Sequence variants of a minibinder against ribosome-binding factor A

The starting design was a 75-residue, three-helix minibinder modelled against ribosome-binding factor A from Atribacterota. All structures and binding outcomes here were computed, and none came from measurement.

Target: MKSYRSQRLAELIKREIATMVLSDAADPRIKRMTITHVNITPDLKIARIFVTFPGNKNEVEESFQALLKASRFIRSHISQNIRIRYMPEIEFIYDTSLEKAYQVIDLINQIGRKNGS

Starting design: QGREEEERLIRENTESMRADFKELRKLVKAGDAKRLKKLMEEIIAKYQNNKYVDREEYYDYLDDMIEVSKEKLNQ

Computed backbone of the complex, before any changes:
Amino acid sequence: MKSYRSQRLAELIKREIATMVLSDAADPRIKRMTITHVNITPDLKIARIFVTFPGNKNEVEESFQALLKASRFIRSHISQNIRIRYMPEIEFIYDTSLEKAYQVIDLINQIGRKNGS
Amino acid sequence: QGREEEERLIRENTESMRADFKELRKLVKAGDAKRLKKLMEEIIAKYQNNKYVDREEYYDYLDDMIEVSKEKLNQ
């Protein structure tokens, strides 16, 4: 469950990454990243950054791998631009929630076809 | 105060999400596909990009709904 302090830090991290991605120096493969959520552990030691990318399966995988390779650079950028005492470790997670949500809708549609409703 | 308002929003959105998924689960068991689709679309609209709910909890609910729906289809 989110707390006020973890929510505020998550918002700062999200904004700082968005600023970095808009810069001309950003890798083209990660410029199209969307940050859907940032979850921070209650002890503020780990920031889990949920992301999506447009494109087909291969394009998404390529973008995510480029993001993982850039993770140390991204953490350093955040650390330099947000004044916090202890910078959390960064974990990038590909956000599958929209895919799961559409899978639920597809299953619901199948239930409707089976029932004739 | 800003902190108290944010804590209230977190609590309210968390409670709302839990209630919505409880209802969705009930509707799957009843097989009411029209109400299921409407409620699921509302769930996506409310929680998919909602900063006040825990993302991993939302994932867990979606996984549960996938399993319950598959089980219903096999009946």
């Amino acid at each position: 469950m989110k707390s006020y302090r973890s929510q505020r830090l998550a918002e700062l991290i999200k904004r700082e990454i968005a600023t970095m991605v808009l810069s001309d120096a950003a890798d083209p493969r990660i410029k199209r990243m969307t940050i859907t959520h940032v979850n921070i552990t209650p002890d503020l030691k780990i920031a889990r950054i949920f992301v999506t990318f447009p494109g087909n399966k291969n394009e998404v995988e390529e973008s995510f791998q480029a993001l993982l390779k850039a993770s140390r650079f991204i953490r350093s950028h955040i650390s330099q631009n947000i004044r916090i005492r202890y910078m959390p470790e960064i974990e990038f997670i590909y956000d599958t929630s929209l895919e799961k949500a559409y899978q639920v809708i597809d299953l619901i549609n199948q239930i409707g076809r089976k029932n004739g409703s | 105060q800003g902190r108290e308002e944010e804590e209230r929003l977190i609590r309210e959105n968390t409670e709302s999400m839990r209630a919505d998924f409880k209802e969705l689960r009930k509707l799957v068991k009843a097989g009411d596909a029209k109400r299921l689709k409407k409620l699921m679309e509302e769930i996506i609209a409310k929680y998919q990009n909602n900063k006040y709910v825990d993302r991993e909890e939302y994932y867990d609910y979606l996984d549960d709904m996938i399993e319950v729906s598959k089980e219903k289809l096999n009946q």

The binder's second and third helices lay along the target's C-terminal helix, covering a nonpolar stretch formed by target Ala101, Val104, Ile105, Leu107, Ile108 and Ile111. The beginning of helix 3 reached the target's strands at His37, Arg48 and Phe50, while helix 1 rested on the target's N-terminus around Tyr4. Each step mutated the incumbent, the best design up to that point, and was compared with it.

Step 1. L36A shortened a helix 2 leucine that lay against target Ile108. The variant's predicted affinity stayed about level, and the incumbent was retained. Ala36 still touched Ile108. Binder Val28 and Lys37 gained contact with target Ile108 and Asn109, respectively, which may have offset packing lost by binder Met40 and Ile44.

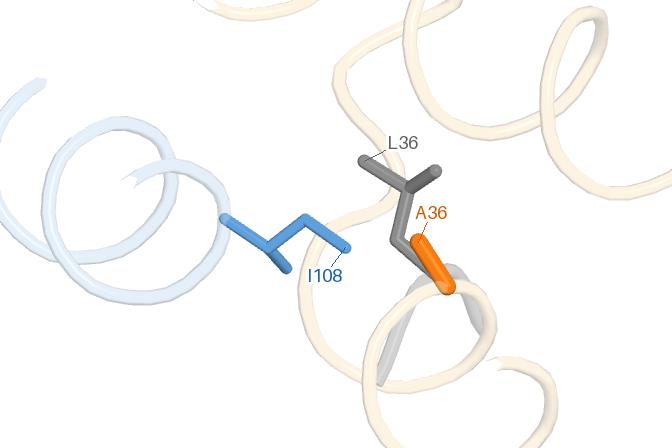
L36A beside target Ile108, with the old side chain in gray, the new one in orange and the target residue in blue. Dashes in these pictures mark polar contacts in a single prediction; the description keeps to bonds found in a majority of the models.

Step 2. D63K+Q75H replaced a helix 3 aspartate salt-bridged to target Lys100 and the terminal glutamine, which made a backbone hydrogen bond to target Lys114. The pair left computed affinity essentially unchanged and was not kept. Lys63 lay against Lys100 without the bridge, and His75 only grazed Lys114. Neither polar link appeared essential, perhaps because water competes for such interactions.

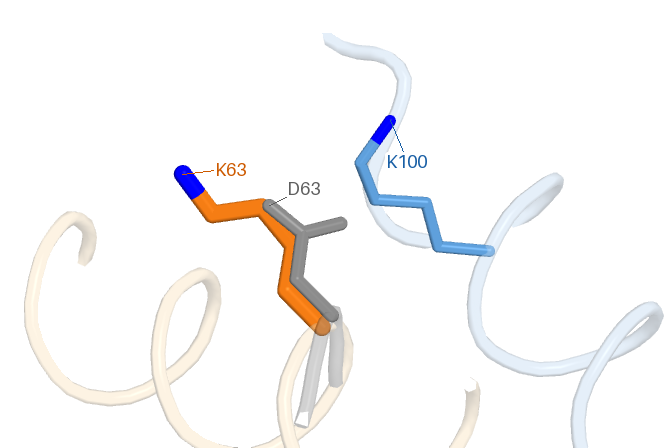
D63K beside target Lys100.

Step 3. K37H altered a helix 2 lysine that only brushed target Ile108 and Asn109. Benchmarked against the incumbent, the variant ranked about equally for predicted binding and was set aside. His37 made similarly faint contact with those residues and with target Ile105, consistent with a peripheral position that contributed little.

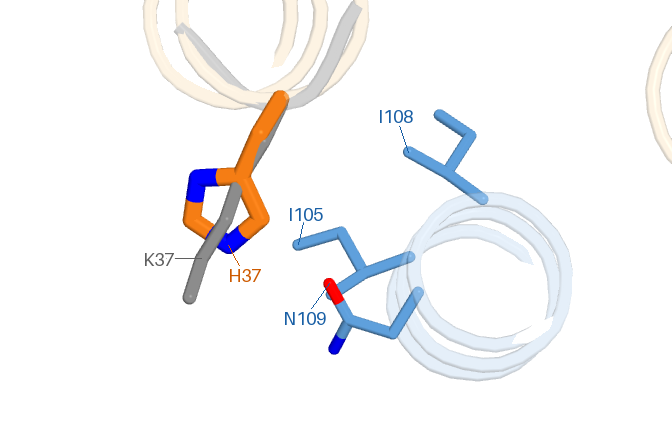
K37H with target Ile105, Ile108 and Asn109.

Step 4. R3E reversed the charge of a helix 1 residue resting on target Tyr4. With it introduced, modelled affinity held steady, and the starting design remained the incumbent. Glu3 also rested on Tyr4, suggesting that the aromatic ring accepted the aliphatic portion of either side chain regardless of charge.

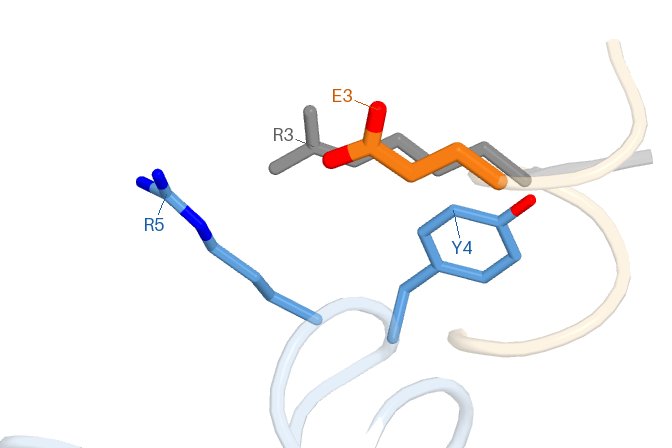
R3E with target Tyr4 and Arg5.

Step 5. Q1P+E6T changed the first residue, which had no persistent target contact, and a helix 1 glutamate that touched target Tyr4 and sat near target Glu11. The pair was predicted to help binding and was carried forward. Pro1 remained free of the target, whereas Thr6 touched both Tyr4 and target Gln7, and binder Lys51 gained a backbone hydrogen bond to Gln7. Relief of repulsion between the glutamates was a plausible cause, although the mutations were not tested separately.

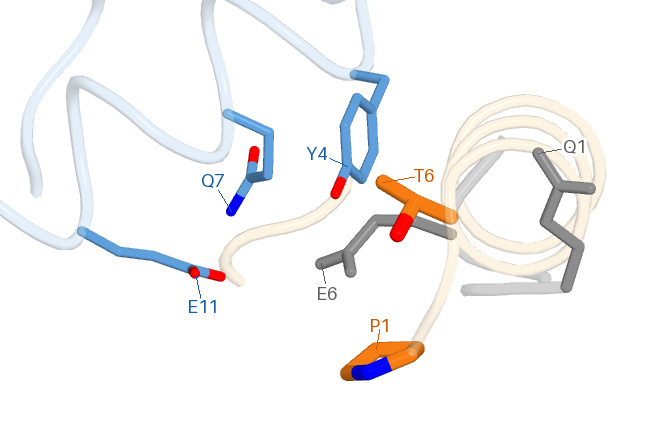
Q1P+E6T with target Tyr4, Gln7 and Glu11.

Step 6. I10E placed a charge in helix 1 where isoleucine had packed against target Lys2 and Ser3. The variant's predicted affinity sank below the incumbent's, so Ile10 stayed. Glu10 only skimmed target Lys2 and Gln7. Binder Glu7 lost target Tyr4, binder Arg55 lost target Phe50, and the new hydrogen bond from Lys51 disappeared. A nonpolar side chain probably seated the target's N-terminus better than a strongly hydrated carboxylate could.

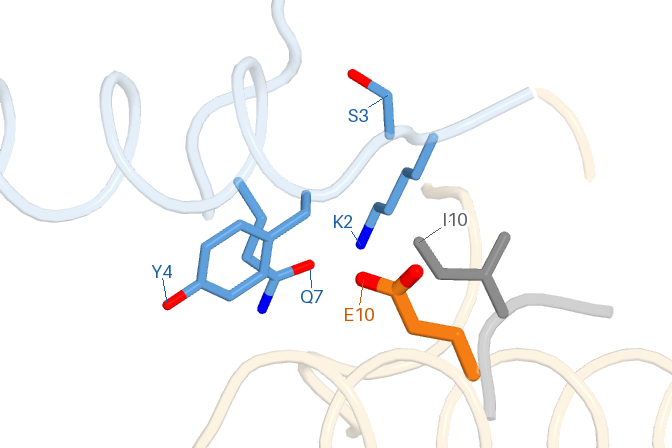
I10E with target Lys2, Ser3, Tyr4 and Gln7.

Step 7. L36I exchanged the leucine on target Ile108 for its beta-branched isomer. This left expected affinity much as it was, and the mutation was not adopted. Ile36 preserved the contact, while binder Tyr59 gained target Thr96 and binder Ile44 lost target Ile105. As with alanine, the exact shape at this position seemed unimportant.

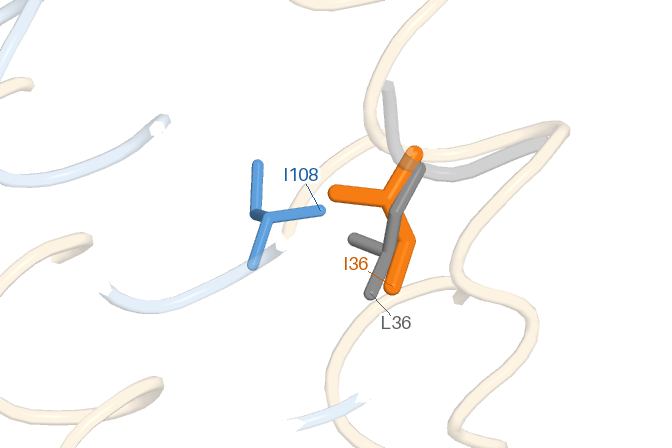
L36I beside target Ile108.

Step 8. R55N shortened an arginine at the beginning of helix 3 that, in the incumbent, lay against target His37 and Phe50 and formed a salt bridge with target Asp95. The variant ranked higher for predicted binding and became the incumbent. Asn55 kept both ring contacts and hydrogen-bonded to target Asn39, and binder Glu56 also engaged Asn39 and Phe50. The compact amide may have let this helix end fit the strands more closely, outweighing the loss of the bridge and of some contacts from binder Tyr58 and Tyr59.

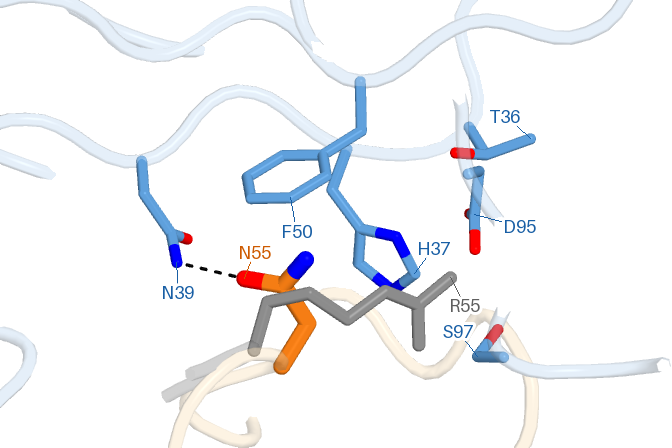
R55N with target His37, Asn39, Phe50, Asp95 and nearby residues.

Step 9. V53W put a large indole in the loop before helix 3, where valine had scarcely reached target Lys2. With it introduced, computed affinity fell sharply, and the variant was discarded. Trp53 made a backbone hydrogen bond to Lys2 and binder Tyr58 regained target Ser97, but binder Glu7 and Glu56 came away from target Tyr4 and Phe50, respectively. The added bulk may have disturbed the loop, although these modest shifts did not explain so large a drop.

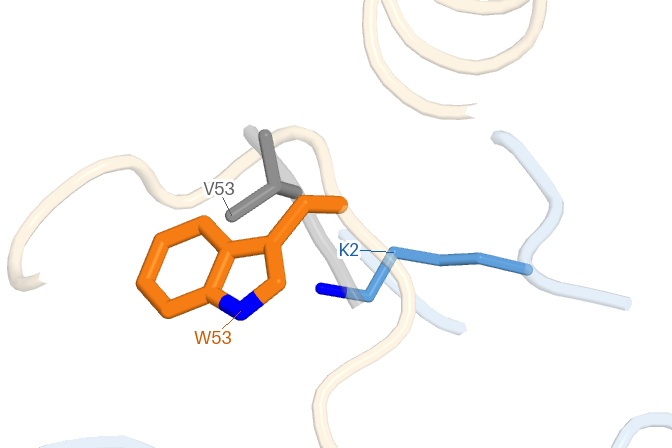
V53W beside target Lys2.

Step 10. I44V+K51Q trimmed a helix 2 isoleucine touching target Ala101 and Ile105, and replaced a loop lysine that had a salt bridge to target Glu11 and a backbone hydrogen bond to target Gln7. Predicted affinity stayed roughly level with the incumbent's, and neither mutation was kept. Val44 hardly reached Ala101. Gln51 lost the bridge but retained Gln7, touched target His37 and added hydrogen bonds involving backbone atoms with target Lys2 and Val38. Gains around the loop may have balanced losses elsewhere.

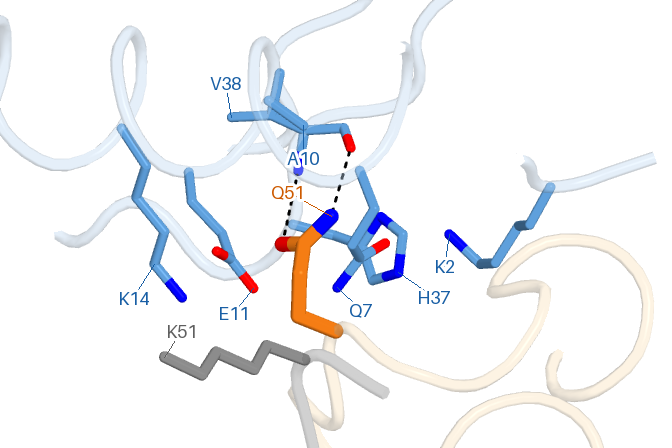
K51Q with target Lys2, Gln7, Glu11, His37, Val38 and nearby residues.

Step 11. E7V+A33T changed a helix 1 glutamate lying on target Tyr4 and a helix 2 alanine in marginal contact with target Ile108 and Gly112. The pair made no appreciable difference to modelled affinity, and the incumbent stood. Val7 largely withdrew from Tyr4, while Thr33 settled against target Ile111 and Gly112. Helix 1 also traded contacts with target Ser3 and Gln7 for target Met1, suggesting a rearrangement without net benefit.

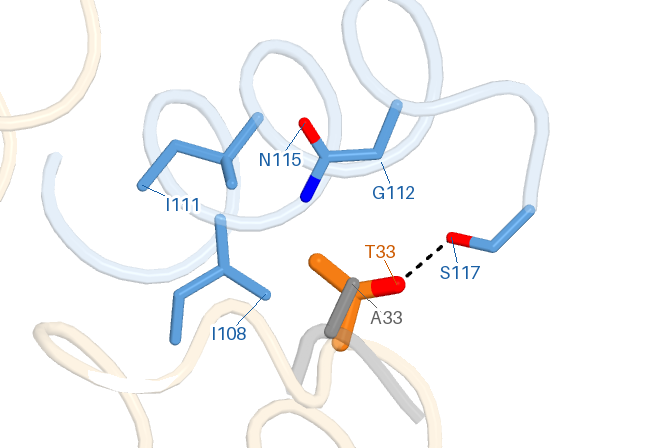
A33T with target Ile108, Ile111, Gly112 and nearby residues.

Step 12. L62S substituted a small polar residue for a helix 3 leucine nestled among target Ser97, Lys100 and Ala101. Against the incumbent, the variant ranked lower for predicted binding and was dropped. Ser62 made only glancing contact with target Lys100 and Val104, and binder Gln48 lost target Leu98. Serine probably left unfilled a space that leucine had occupied with nonpolar surface.

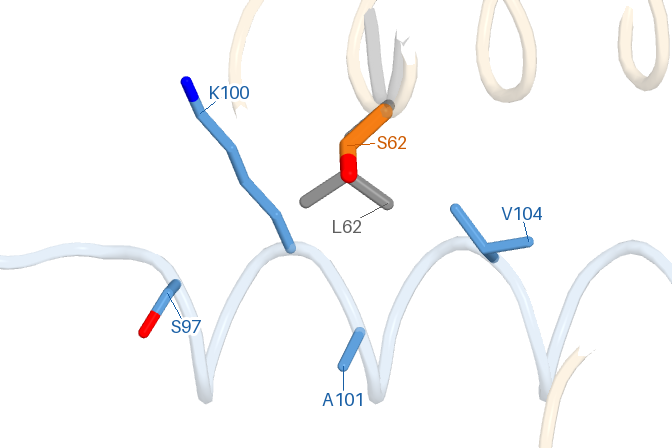
L62S with target Ser97, Lys100, Ala101 and Val104.

Step 13. Y58T+L62K replaced the same leucine together with a tyrosine one turn earlier that lightly touched target Ser97 and Ala101. With both introduced, predicted affinity fell steeply, and the incumbent was retained. The variant could not be placed reliably on the target, so its contacts were unknown. Burying a positive charge beside target Lys100 was a likely penalty, in keeping with the serine result, but a contribution from Y58T could not be excluded.

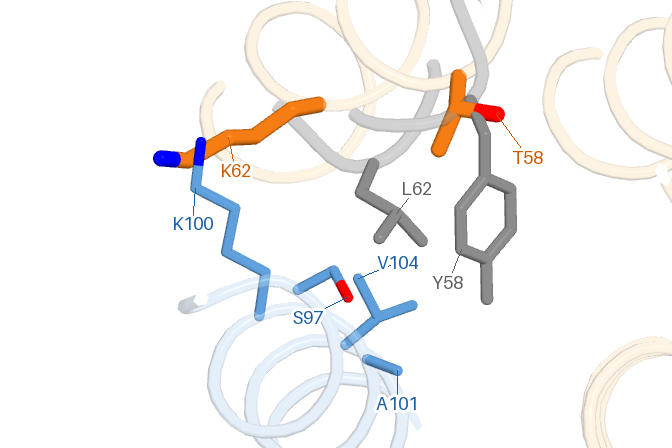
Y58T+L62K laid onto the earlier design's pose, with target Ser97, Lys100, Ala101 and Val104.

Step 14. Y59L removed a helix 3 tyrosine that contacted target Phe50 and Ser97 and hydrogen-bonded to target Asp95. In the predictions it appeared to help binding, and it joined the incumbent. Leu59 kept the packing, and binder Asn55 took over the bond to Asp95 as both it and binder Glu56 released target Asn39. Binder Tyr58 returned to Ser97, and binder Lys51 gained a backbone hydrogen bond to target Lys2. The smaller hydrophobic residue may have covered Phe50 while leaving its neighbours more room.

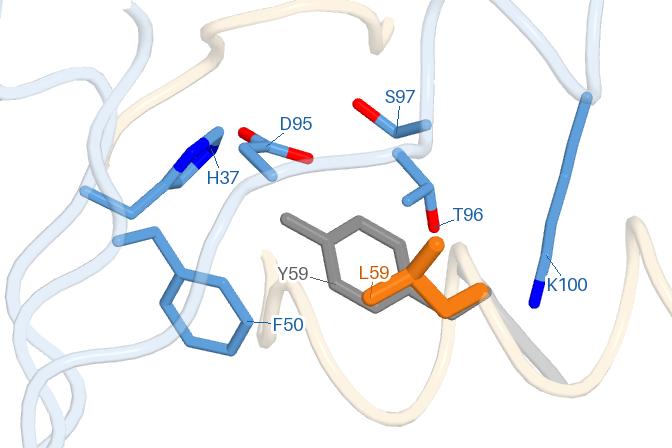
Y59L with target Phe50, Asp95, Ser97 and nearby residues.

Step 15. N74Q lengthened an amide at the end of helix 3 that only just reached target Lys114. The variant's computed affinity stayed about level with the incumbent's, and Asn74 was retained. Gln74 was equally peripheral, so the extra methylene apparently added nothing useful.

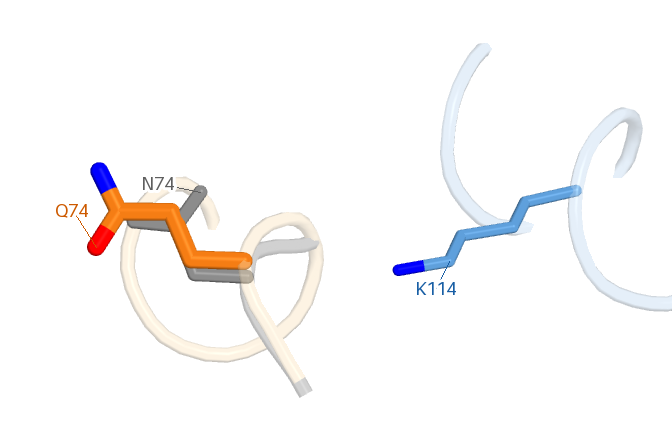
N74Q beside target Lys114.

Step 16. L36G removed altogether the helix 2 side chain lying on target Ile108. This left predicted affinity about the same, and the incumbent was unchanged. Gly36 scarcely touched Ile108 and binder Met40 lost it, but binder Val28 and Ala33 now met it. Such cover from neighbours may explain why both glycine and alanine were tolerated.

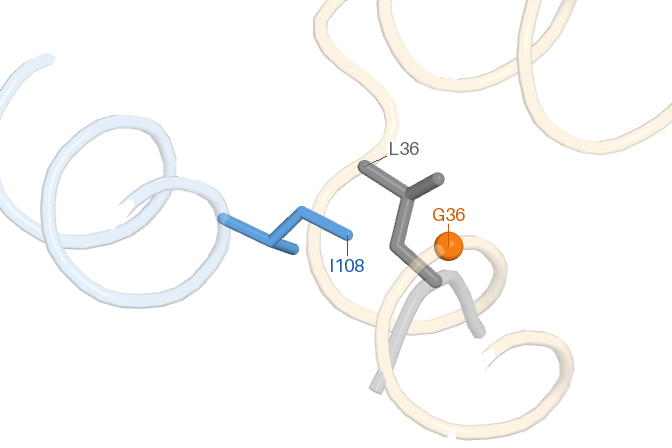
L36G beside target Ile108.

The best design overall came from step 14 and carried Q1P+E6T+R55N+Y59L. It ranked far above the start for predicted binding, and its interface was modelled with confidence.

Final design: PGREETERLIRENTESMRADFKELRKLVKAGDAKRLKKLMEEIIAKYQNNKYVDNEEYLDYLDDMIEVSKEKLNQ

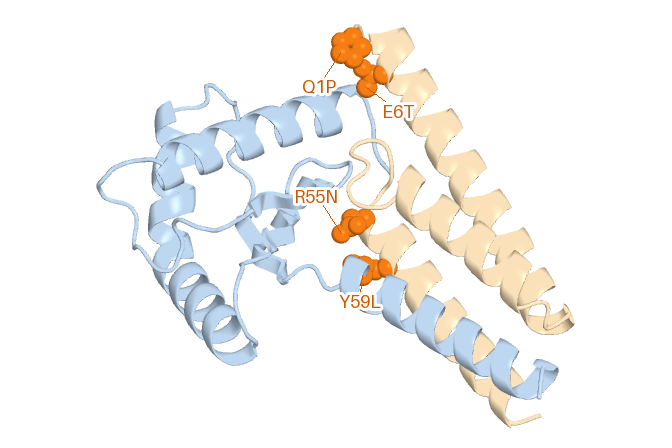
The final complex, with the target in pale blue, the binder in pale orange and the side chains that differ from the start as orange spheres.

Taken together, the predictions favored a nonpolar face against the target's C-terminal helix, with leucine at binder position 62. Binder Met40, Met65, Ile66 and Leu73 also lined this face but were never varied. At the target's strands, the predictions favored compact residues over long ones: asparagine at binder position 55, near target His37 and Asp95, and leucine at 59, against target Phe50. At the target's N-terminus, they favored isoleucine at binder position 10 and, in combination with Pro1, a neutral threonine at 6 in place of an acid near target Glu11.

The changes to avoid, by the same predictions, were an acid at binder position 10, tryptophan at 53, and a small polar or, probably, a charged residue at 62. Binder positions 3, 36, 37 and 74 tolerated the substitutions tried. Several variants lost a salt bridge with no net predicted cost, suggesting that this target rewarded well-fitted packing more than any individual charge pair tested.